The target was a threonine transporter from Acinetobacter, possibly just one domain of it: MEVGLRSLALLVAGYPKVFDLNHLVLFDFIAIHTEQFGGLKNLHPENRYHNTELLVRRPIISEGLRLFAIKGLIETKVTCTGFVYTAGESSQFFLTALSSDYIKSLNERCDWVIEKYGEYTYSELRAEINNIFEEWIEEFNSDIDGKKL

The starting design was a 69-residue minibinder: YSKKEKEALFLKILDQLIKLAKKIYENGKDEYTKKALSSFLELFFKFFSGGYDIEEAEKEFKAILKKYN

Backbone model:
């Protein structure tokens, strides 16, 4: 899985914007399903377990961000609400030097995602995904039964 | 084959990718450097596709290093 490279490509596309993990998880999902969002053809076969995909992929994306941050390709900032991420100074030359057809196709899709959805809030992104796939993206608050005090 | 050992190899592969990318950026395109970069990039993708034993991945990593010095 090339999750760390895809996360880096998303951050480079959005530079100098910062994104939190929640946004990056949804951007990553859109980036691998671009055809369904009216964009470029998918790089990979369509997966029918989209809600499970998001849950499984979140910790993988978080790990990729950490590993790339160790090497300075991704910068992590602490805010009052948590961590945000941005591309490091070296990341643009790094992606440019990787000249495989797959990397070029990945960059095109990540650029498209950020161009179209980079200004969306988390709620707007979730709504877009739910509308297009006619599936519920699981909310992490999971308190639907109303037991909150 | 611990998660920690996999992480260490990942970071070693990433180090080589960064080093070679920097050479390309600073010195312009060089076919020898591009071939080395492509080899480590292929290893990077194979390692994350699954099915790769860490010992096999380390062996391939060392083989690439030996081939391209």
């Amino acid at each position: 899985m090339e999750v760390g490279l895809r996360s880096l490509a998303l951050l480079v596309a959005g530079y100098p914007k910062v994104f939190d993990l929640n946004h990056l998880v949804l951007f990553d999902f859109i980036a691998i399903h671009t055809e369904q969002f009216g964009g470029l053809k998918n790089l990979h076969p369509e997966n029918r377990y989209h809600n499970t995909e998001l849950l499984v992929r979140r910790p993988i994306i978080s790990e990729g961000l950490r590993l790339f941050a160790i090497k300075g390709l991704i910068e992590t900032k602490v805010t009052c609400t948590g961590f945000v991420y941005t591309a490091g100074e070296s990341s643009q030359f790094f992606l440019t030097a990787l000249s495989s057809d797959y990397i070029k196709s990945l960059n095109e899709r990540c650029d498209w995602v950020i161009e179209k959805y980079g200004e969306y809030t988390y709620s707007e992104l979730r709504a877009e995904i739910n509308n297009i796939f006619e599936e519920w993206i699981e909310e992490f608050n999971s308190d639907i039964d109303g037991k909150k005090l | 084959y611990s998660k920690k050992e996999k992480e260490a190899l990942f970071l070693k592969i990433l180090d080589q990718l960064i080093k070679l990318a920097k050479k390309i950026y600073e010195n312009g395109k060089d076919e020898y450097t591009k071939k080395a970069l492509s080899s480590f990039l292929e290893l990077f993708f194979k390692f994350f596709s699954g099915g790769y034993d860490i010992e096999e991945a380390e062996k391939e990593f060392k083989a690439i290093l030996k081939k391209y010095n």

The site was largely helical. The target offered a hydrophobic surface of Leu67, Phe68, Leu73, Phe93, Phe94, Ala97 and Leu98, bordered by the charged Glu63, Arg66 and Lys71. Its N-terminal Met1, Glu2 and Leu5, with Tyr102 and Ile103, formed a further patch. The binder covered this site with its first two helices.

All structures and binding effects here were computed, and none was measured. Each variant was made from the best design up to that point, which we will call the baseline.

## Variant 1: positions 7 and 14

We began with p.Glu7Arg and p.Leu14Tyr in the binder's first helix. Glu7 had formed a salt bridge with the target's Arg66, close to Glu63 and Leu67, while Leu14 had rested against its Phe68, Lys71 and Leu73. Introduced together, the substitutions were a large setback for predicted binding, and no reliable complex emerged. Arginine may have repelled Arg66, or tyrosine may have crowded a snug site.

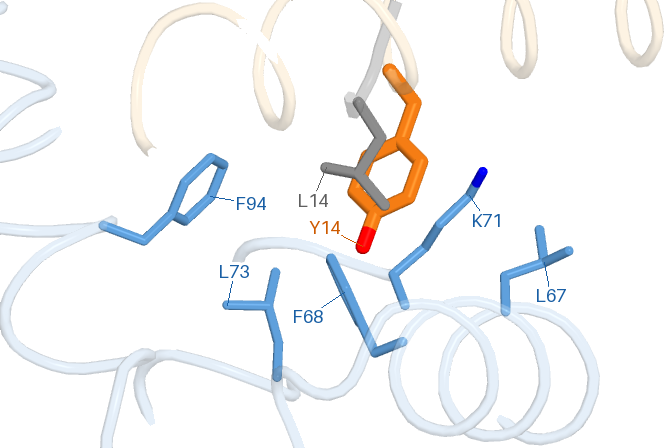
Here p.Leu14Tyr is shown near Phe68, Lys71 and Leu73, with the old side chain gray, the new one orange and target residues blue. Only one of the repeated predictions is pictured each time, with dashes for its possible hydrogen bonds; some don't hold up in repeat predictions, and the text doesn't count them.

## Variant 2: positions 18 and 21

Next came p.Ile18Arg and p.Ala21Val. Both original residues had touched the target's Phe94, and Ile18 also its Lys71 and Leu73. The result was a looser predicted binder than the baseline, with uncertain placement. A positive charge beside Lys71 was one plausible cause, and extra bulk against Phe94 another.

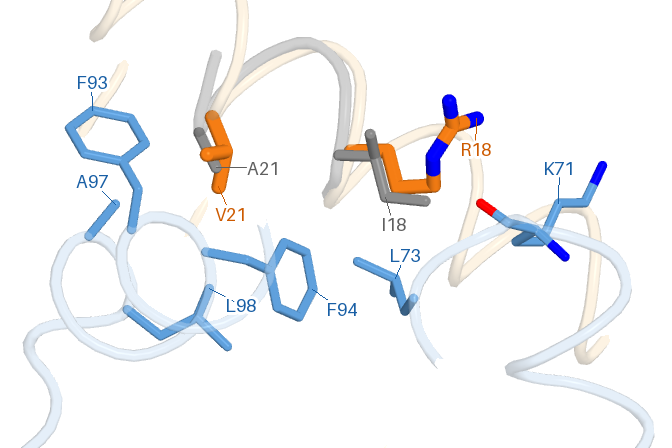
The substitutions p.Ile18Arg and p.Ala21Val are shown with the target's Lys71, Leu73 and Phe94.

## Variant 3: positions 14 and 18

The pair p.Leu14Tyr and p.Ile18Tyr replaced neighbors one helical turn apart, which had shared the target's Lys71 and Leu73. Predicted recognition deteriorated sharply, leaving no dependable binding mode. Two aromatic rings probably needed more room than the aliphatic side chains had occupied.

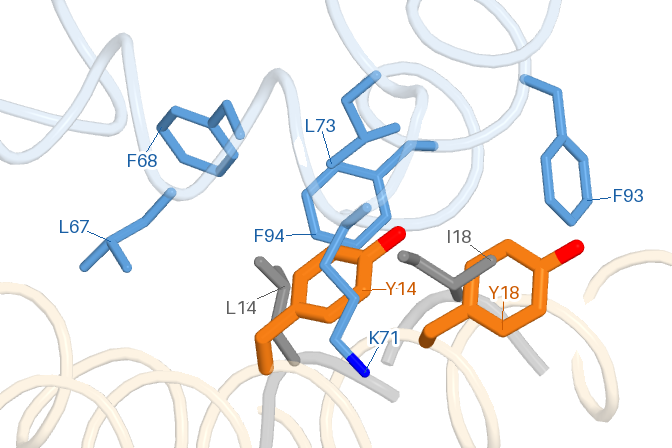
This view shows p.Leu14Tyr and p.Ile18Tyr with the target's Phe68, Lys71, Leu73 and Phe94.

## Variant 4: position 14

Then p.Leu14Gln alone altered the contact with the target's Phe68, Lys71 and Leu73. It appeared to impair predicted binding severely, and the binder could not be placed with confidence. Glutamine is close to leucine in size, so the likely cost was a polar amide in a hydrophobic spot.

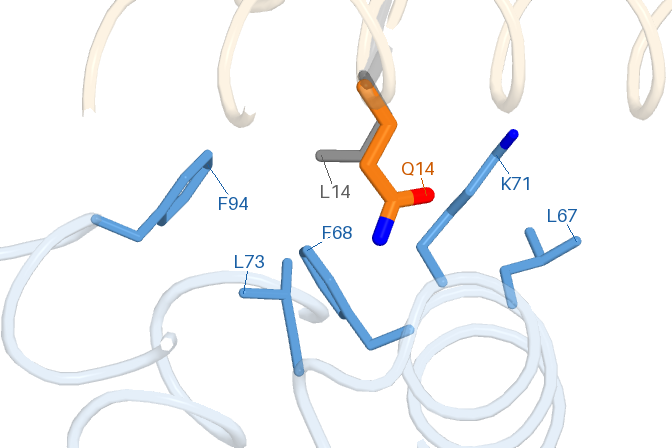
Here p.Leu14Gln appears beside the target's Phe68, Lys71 and Leu73.

## Variant 5: positions 25 and 37

We turned to p.Tyr25Lys and p.Leu37Ile. Tyr25 had lain against the target's Phe93, and Leu37, in the second helix, against its Ala97 and Leu98. The pair was an improvement for predicted binding and entered the baseline.

Lys25 still met Phe93, while Ile37 kept only Leu98. The binder's Leu11, Leu17 and Ile24 gained the target's Ile70, Leu98 and Phe93, respectively. Its Phe45 lost Ile103, and its Phe48 lost a backbone hydrogen bond to Met1. The helices may have settled differently, but neither substitution could be credited alone.

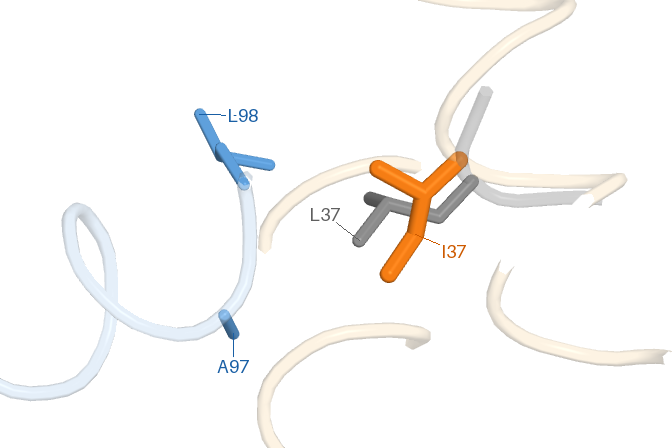
The substitution p.Leu37Ile is shown with the target's Ala97 and Leu98.

## Variant 6: positions 11 and 17

Under evaluation next were p.Leu11Phe and p.Leu17Val. Leu11 had contacted the target's Leu67, Ile70 and Lys71, and Leu17 its Phe94 and Leu98. This was a far looser predicted binder than the baseline, with no trustworthy orientation. Phenylalanine may have been too bulky, valine too short, or both.

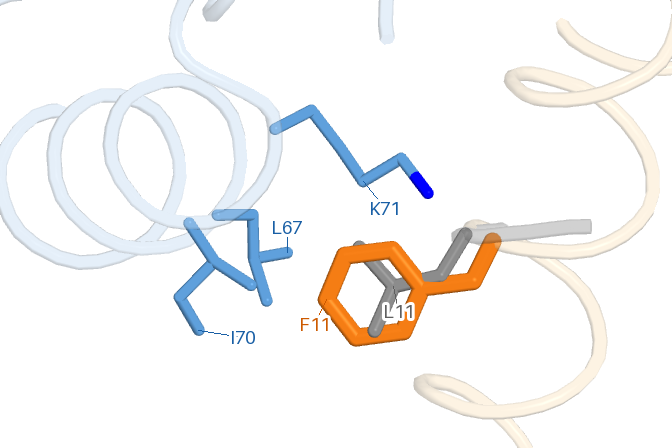
This view shows p.Leu11Phe with the target's Leu67, Ile70 and Lys71.

## Variant 7: positions 6 and 44

The substitutions here were p.Lys6Glu and p.Phe44Tyr. Lys6 had made no lasting target contact, and Phe44 had leaned on the target's Leu5. Predicted recognition improved, and both were carried forward.

Tyr44 kept Leu5, hydrogen-bonded to its backbone and reached the target's Glu2, while the binder's Leu41 gained Ile103. A ring with a polar tip plausibly suited this partly polar patch. Glu6 stayed clear of the target, although an indirect contribution remained possible.

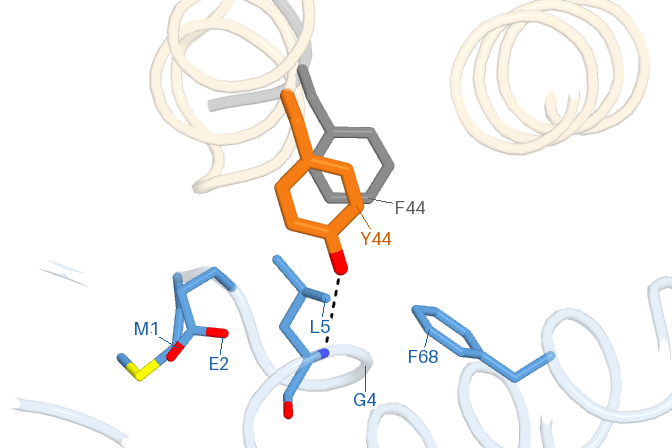
Here p.Phe44Tyr is shown near the target's Met1, Glu2 and Leu5.

## Variant 8: positions 11 and 17

We then saw p.Leu11Tyr with p.Leu17Val. In this baseline, Leu11 had touched the target's Leu67 and Lys71, and Leu17 its Phe94 and Leu98. The pair appeared to impair predicted binding greatly, and no convincing complex formed. Both variants at these positions combined an aromatic ring with Val17, so crowding and lost reach could not be told apart.

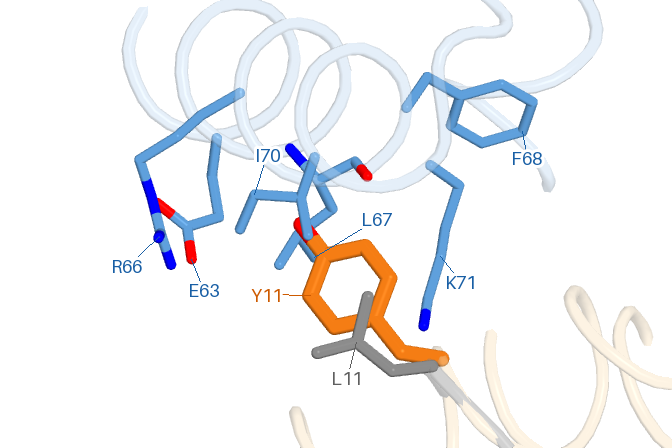
With the variant laid onto the earlier design's pose, p.Leu11Tyr is shown near the target's Leu67, Ile70 and Lys71.

## Variant 9: positions 17 and 45

One substitution fell in each binding helix: p.Leu17Tyr and p.Phe45Arg. Leu17 had met the target's Phe94 and Leu98, and Phe45 its Glu2, Leu5 and Tyr102. They were a major setback for predicted binding, leaving the docking unresolved. Arginine probably replaced the ring's hydrophobic contacts poorly, despite the nearby Glu2, and Tyr17 may not have fitted.

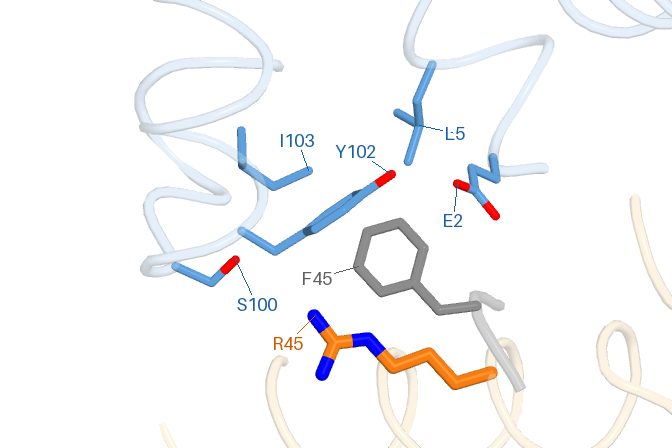
The substitution p.Phe45Arg appears with the target's Glu2, Leu5 and Tyr102.

## Variant 10: position 49

The single substitution p.Ser49Phe enlarged a residue that had only grazed the target's Met1. The variant was a looser predicted binder than the baseline. Phe49 reached the target's Glu2, but the binder's Tyr44 lost its hydrogen bond and its Leu41 lost Ile103. A hydrophobic ring was probably a poor partner for glutamate and may have disturbed the surrounding fit.

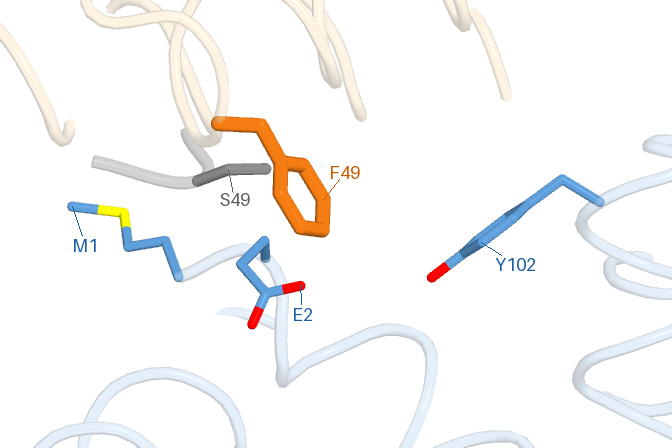
This view shows p.Ser49Phe with the target's Met1, Glu2 and Tyr102.

## Variant 11: positions 14 and 44

Both p.Leu14Val and p.Tyr44Asn shortened side chains. Leu14 had contacted the target's Phe68 and Lys71, and Tyr44 its Glu2 and Leu5. Predicted recognition deteriorated greatly. Val14 retained both partners, but Asn44 touched only the target's Met1, and the binder's Leu41 lost Ile103. Removing the ring was the more visible change, though valine may also have filled its space less well.

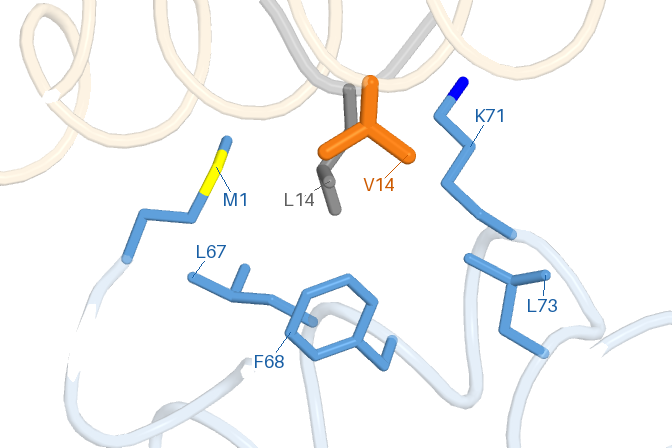
Here p.Leu14Val is shown with the target's Phe68, Lys71 and Leu73.

## Variant 12: positions 15 and 18

Next were p.Asp15Tyr and p.Ile18Lys. Asp15 had formed a salt bridge with the target's Lys71, and Ile18 had lain against its Lys71, Leu73 and Phe94. The pair appeared to impair predicted binding heavily, with no credible arrangement found. Removing Lys71's acidic partner while adding a positive neighbor probably made the electrostatics unfavorable.

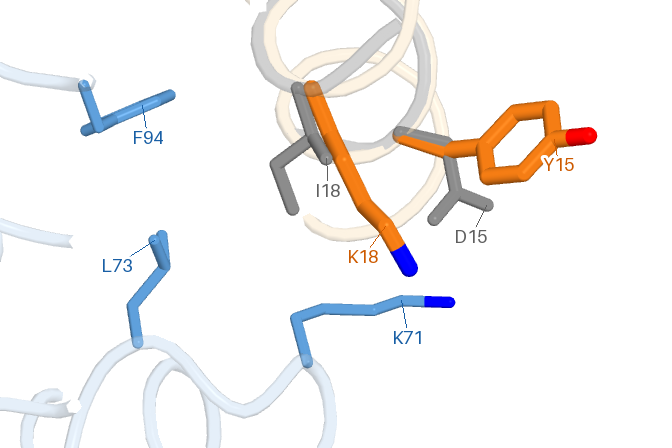
With the variant laid onto the earlier design's pose, p.Asp15Tyr and p.Ile18Lys appear near the target's Lys71, Leu73 and Phe94.

## Variant 13: positions 14 and 44

This variant combined p.Leu14Trp with the reversion p.Tyr44Phe. Leu14 had adjoined the target's Phe68 and Lys71, while Tyr44 had touched its Glu2 and hydrogen-bonded to Leu5. The combination was a severe setback for predicted binding, and the binder's position became uncertain. Earlier designs had docked with Phe44, which made the bulky tryptophan the likelier cause.

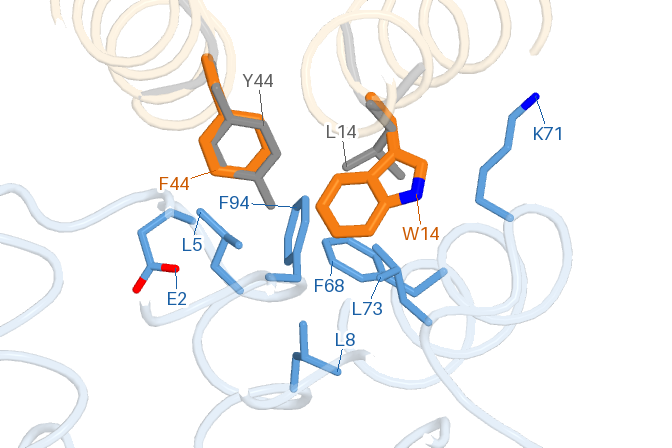
With the variant laid onto the earlier design's pose, p.Leu14Trp and p.Tyr44Phe appear with the target's Glu2, Leu5, Phe68 and Lys71.

## Variant 14: position 21

The substitution p.Ala21Ser added a hydroxyl to a small residue facing the target's Phe94. The result was a tighter predicted binder and became the baseline. Ser21 still touched Phe94, while the binder's Leu41 lost Ile103 and its Tyr44 lost the hydrogen bond to Leu5. These contacts did not explain the gain.

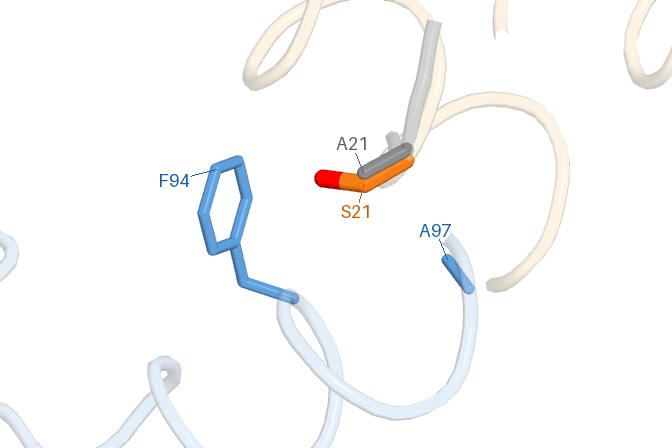
This view shows p.Ala21Ser with the target's Phe94 and Ala97.

## Variant 15: positions 41 and 59

We moved to p.Leu41Phe and p.Lys59Arg. Leu41 had rested on the target's Leu98, whereas Lys59, in the third helix, had no regular target contact. Predicted recognition deteriorated markedly. Phe41 touched the target's Leu5, Leu98, Ser100 and Ile103, but the binder's Phe45 lost Glu2 and Leu5. Arg59 stayed out of the interface, so the likelier explanation was that the new ring displaced its neighbor.

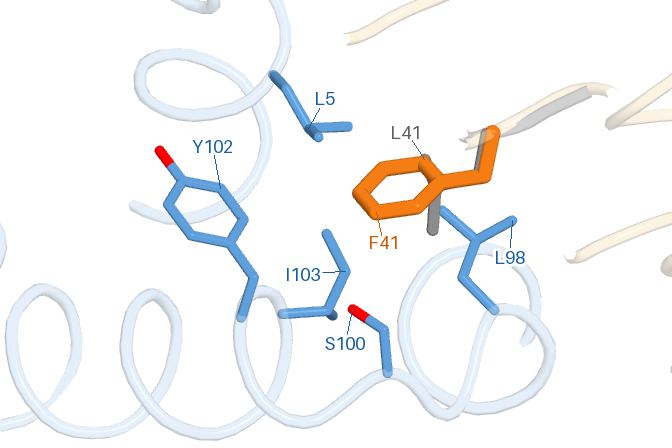
Here p.Leu41Phe is shown among the target's Leu5, Leu98, Ser100 and Ile103.

## Variant 16: positions 24 and 35

Then came p.Ile24Met and p.Lys35Ala. Ile24 had touched the target's Ala97, and Lys35 had no consistent partner there. The pair appeared to leave predicted binding about the same, so the baseline stayed. Met24 added the target's Phe93, the binder's Leu17 lost Leu98, and Ala35 remained out of contact. The gain and loss may have canceled.

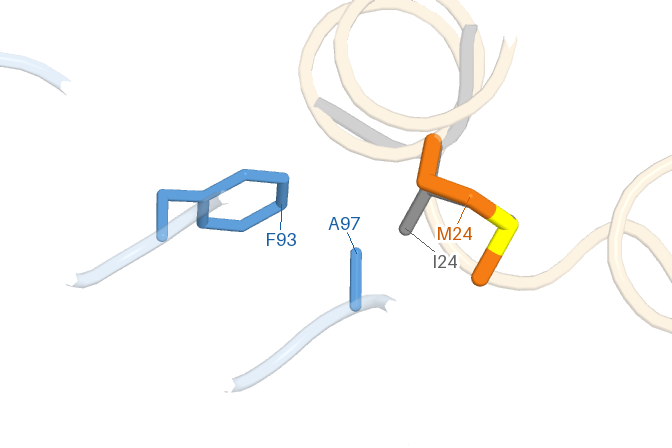
The substitution p.Ile24Met appears with the target's Phe93 and Ala97.

## Variant 17: positions 22 and 44

Here we had p.Lys22Asp and p.Tyr44Met. Lys22 had not steadily engaged the target. Tyr44 had touched the target's Glu2 and Leu5, its hydrogen bond now going to Glu2. The pair was a large setback for predicted binding. Met44 kept only Leu5, and Asp22 found no partner. Losing the ring and hydroxyl probably mattered, although aspartate may also have destabilized the helix.

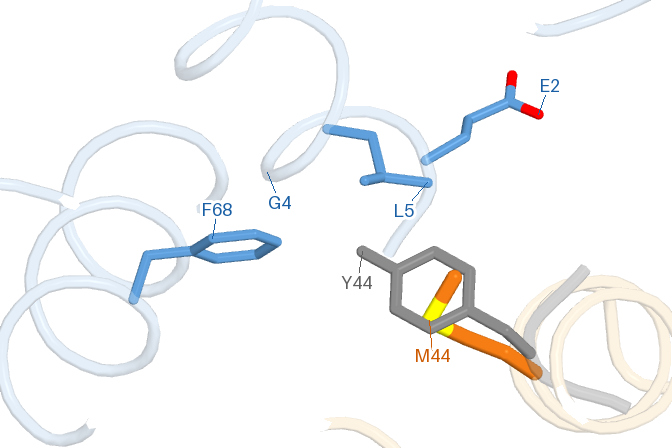
This view shows p.Tyr44Met with the target's Glu2 and Leu5.

## Variant 18: positions 7 and 14

Two conservative substitutions followed, p.Glu7Asp and p.Leu14Ile. Glu7 had paired with the target's Arg66 beside Glu63 and Leu67, and Leu14 had met its Phe68 and Lys71. The variant was a looser predicted binder than the baseline. Both new residues kept those partners, but the binder's Ile18 lost Lys71. A shorter acid or an altered branch point may have subtly worsened the fit.

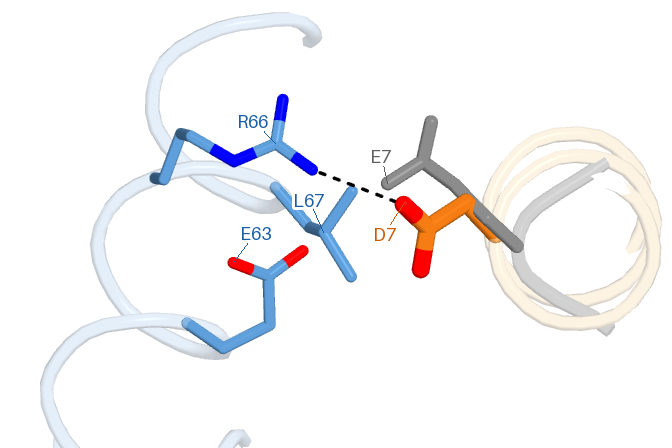
Here p.Glu7Asp is shown with the target's Glu63, Arg66 and Leu67.

## What the predictions favored

The best design overall was variant 14, carrying p.Lys6Glu, p.Ala21Ser, p.Tyr25Lys, p.Leu37Ile and p.Phe44Tyr. Its interface was modelled with confidence, and its predicted binding was far better than at the start.

Its sequence was: YSKKEEEALFLKILDQLIKLSKKIKENGKDEYTKKAISSFLELYFKFFSGGYDIEEAEKEFKAILKKYN

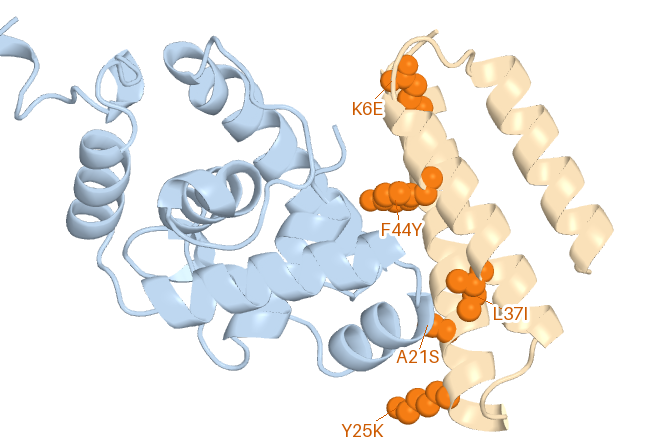
The whole final complex shows the target in pale blue and the binder in pale orange, with side chains that differ from the start as orange spheres.

The predictions favored an aliphatic stripe on the binder's first helix, with Leu11, Leu14, Leu17 and Ile18 covering the target from Leu67 and Lys71 across to Phe94 and Leu98. Every variant that altered this stripe fared worse, although only p.Leu14Gln was tested alone. Beside it, the binder's Glu7 and Asp15 matched the target's Arg66 and Lys71, and a small serine at position 21 suited Phe94. The binder's Phe10 and Phe48 also sat in the interface but were never varied.

On the second helix, the favored arrangement was Ile37 and Leu41 against the target's Leu98, with Tyr44 and Phe45 against its Glu2 and Leu5. Position 44 seemed best served by an aromatic ring able to hydrogen-bond. Toward the target's Phe93 and Ala97, the binder accepted lysine at 25 and either isoleucine or methionine at 24.

The predictions argued against bulky rings in the aliphatic stripe or at binder positions 41 and 49, a polar residue at 14, positive charge near the target's Arg66 and Lys71, and removal of the rings at binder positions 44 and 45.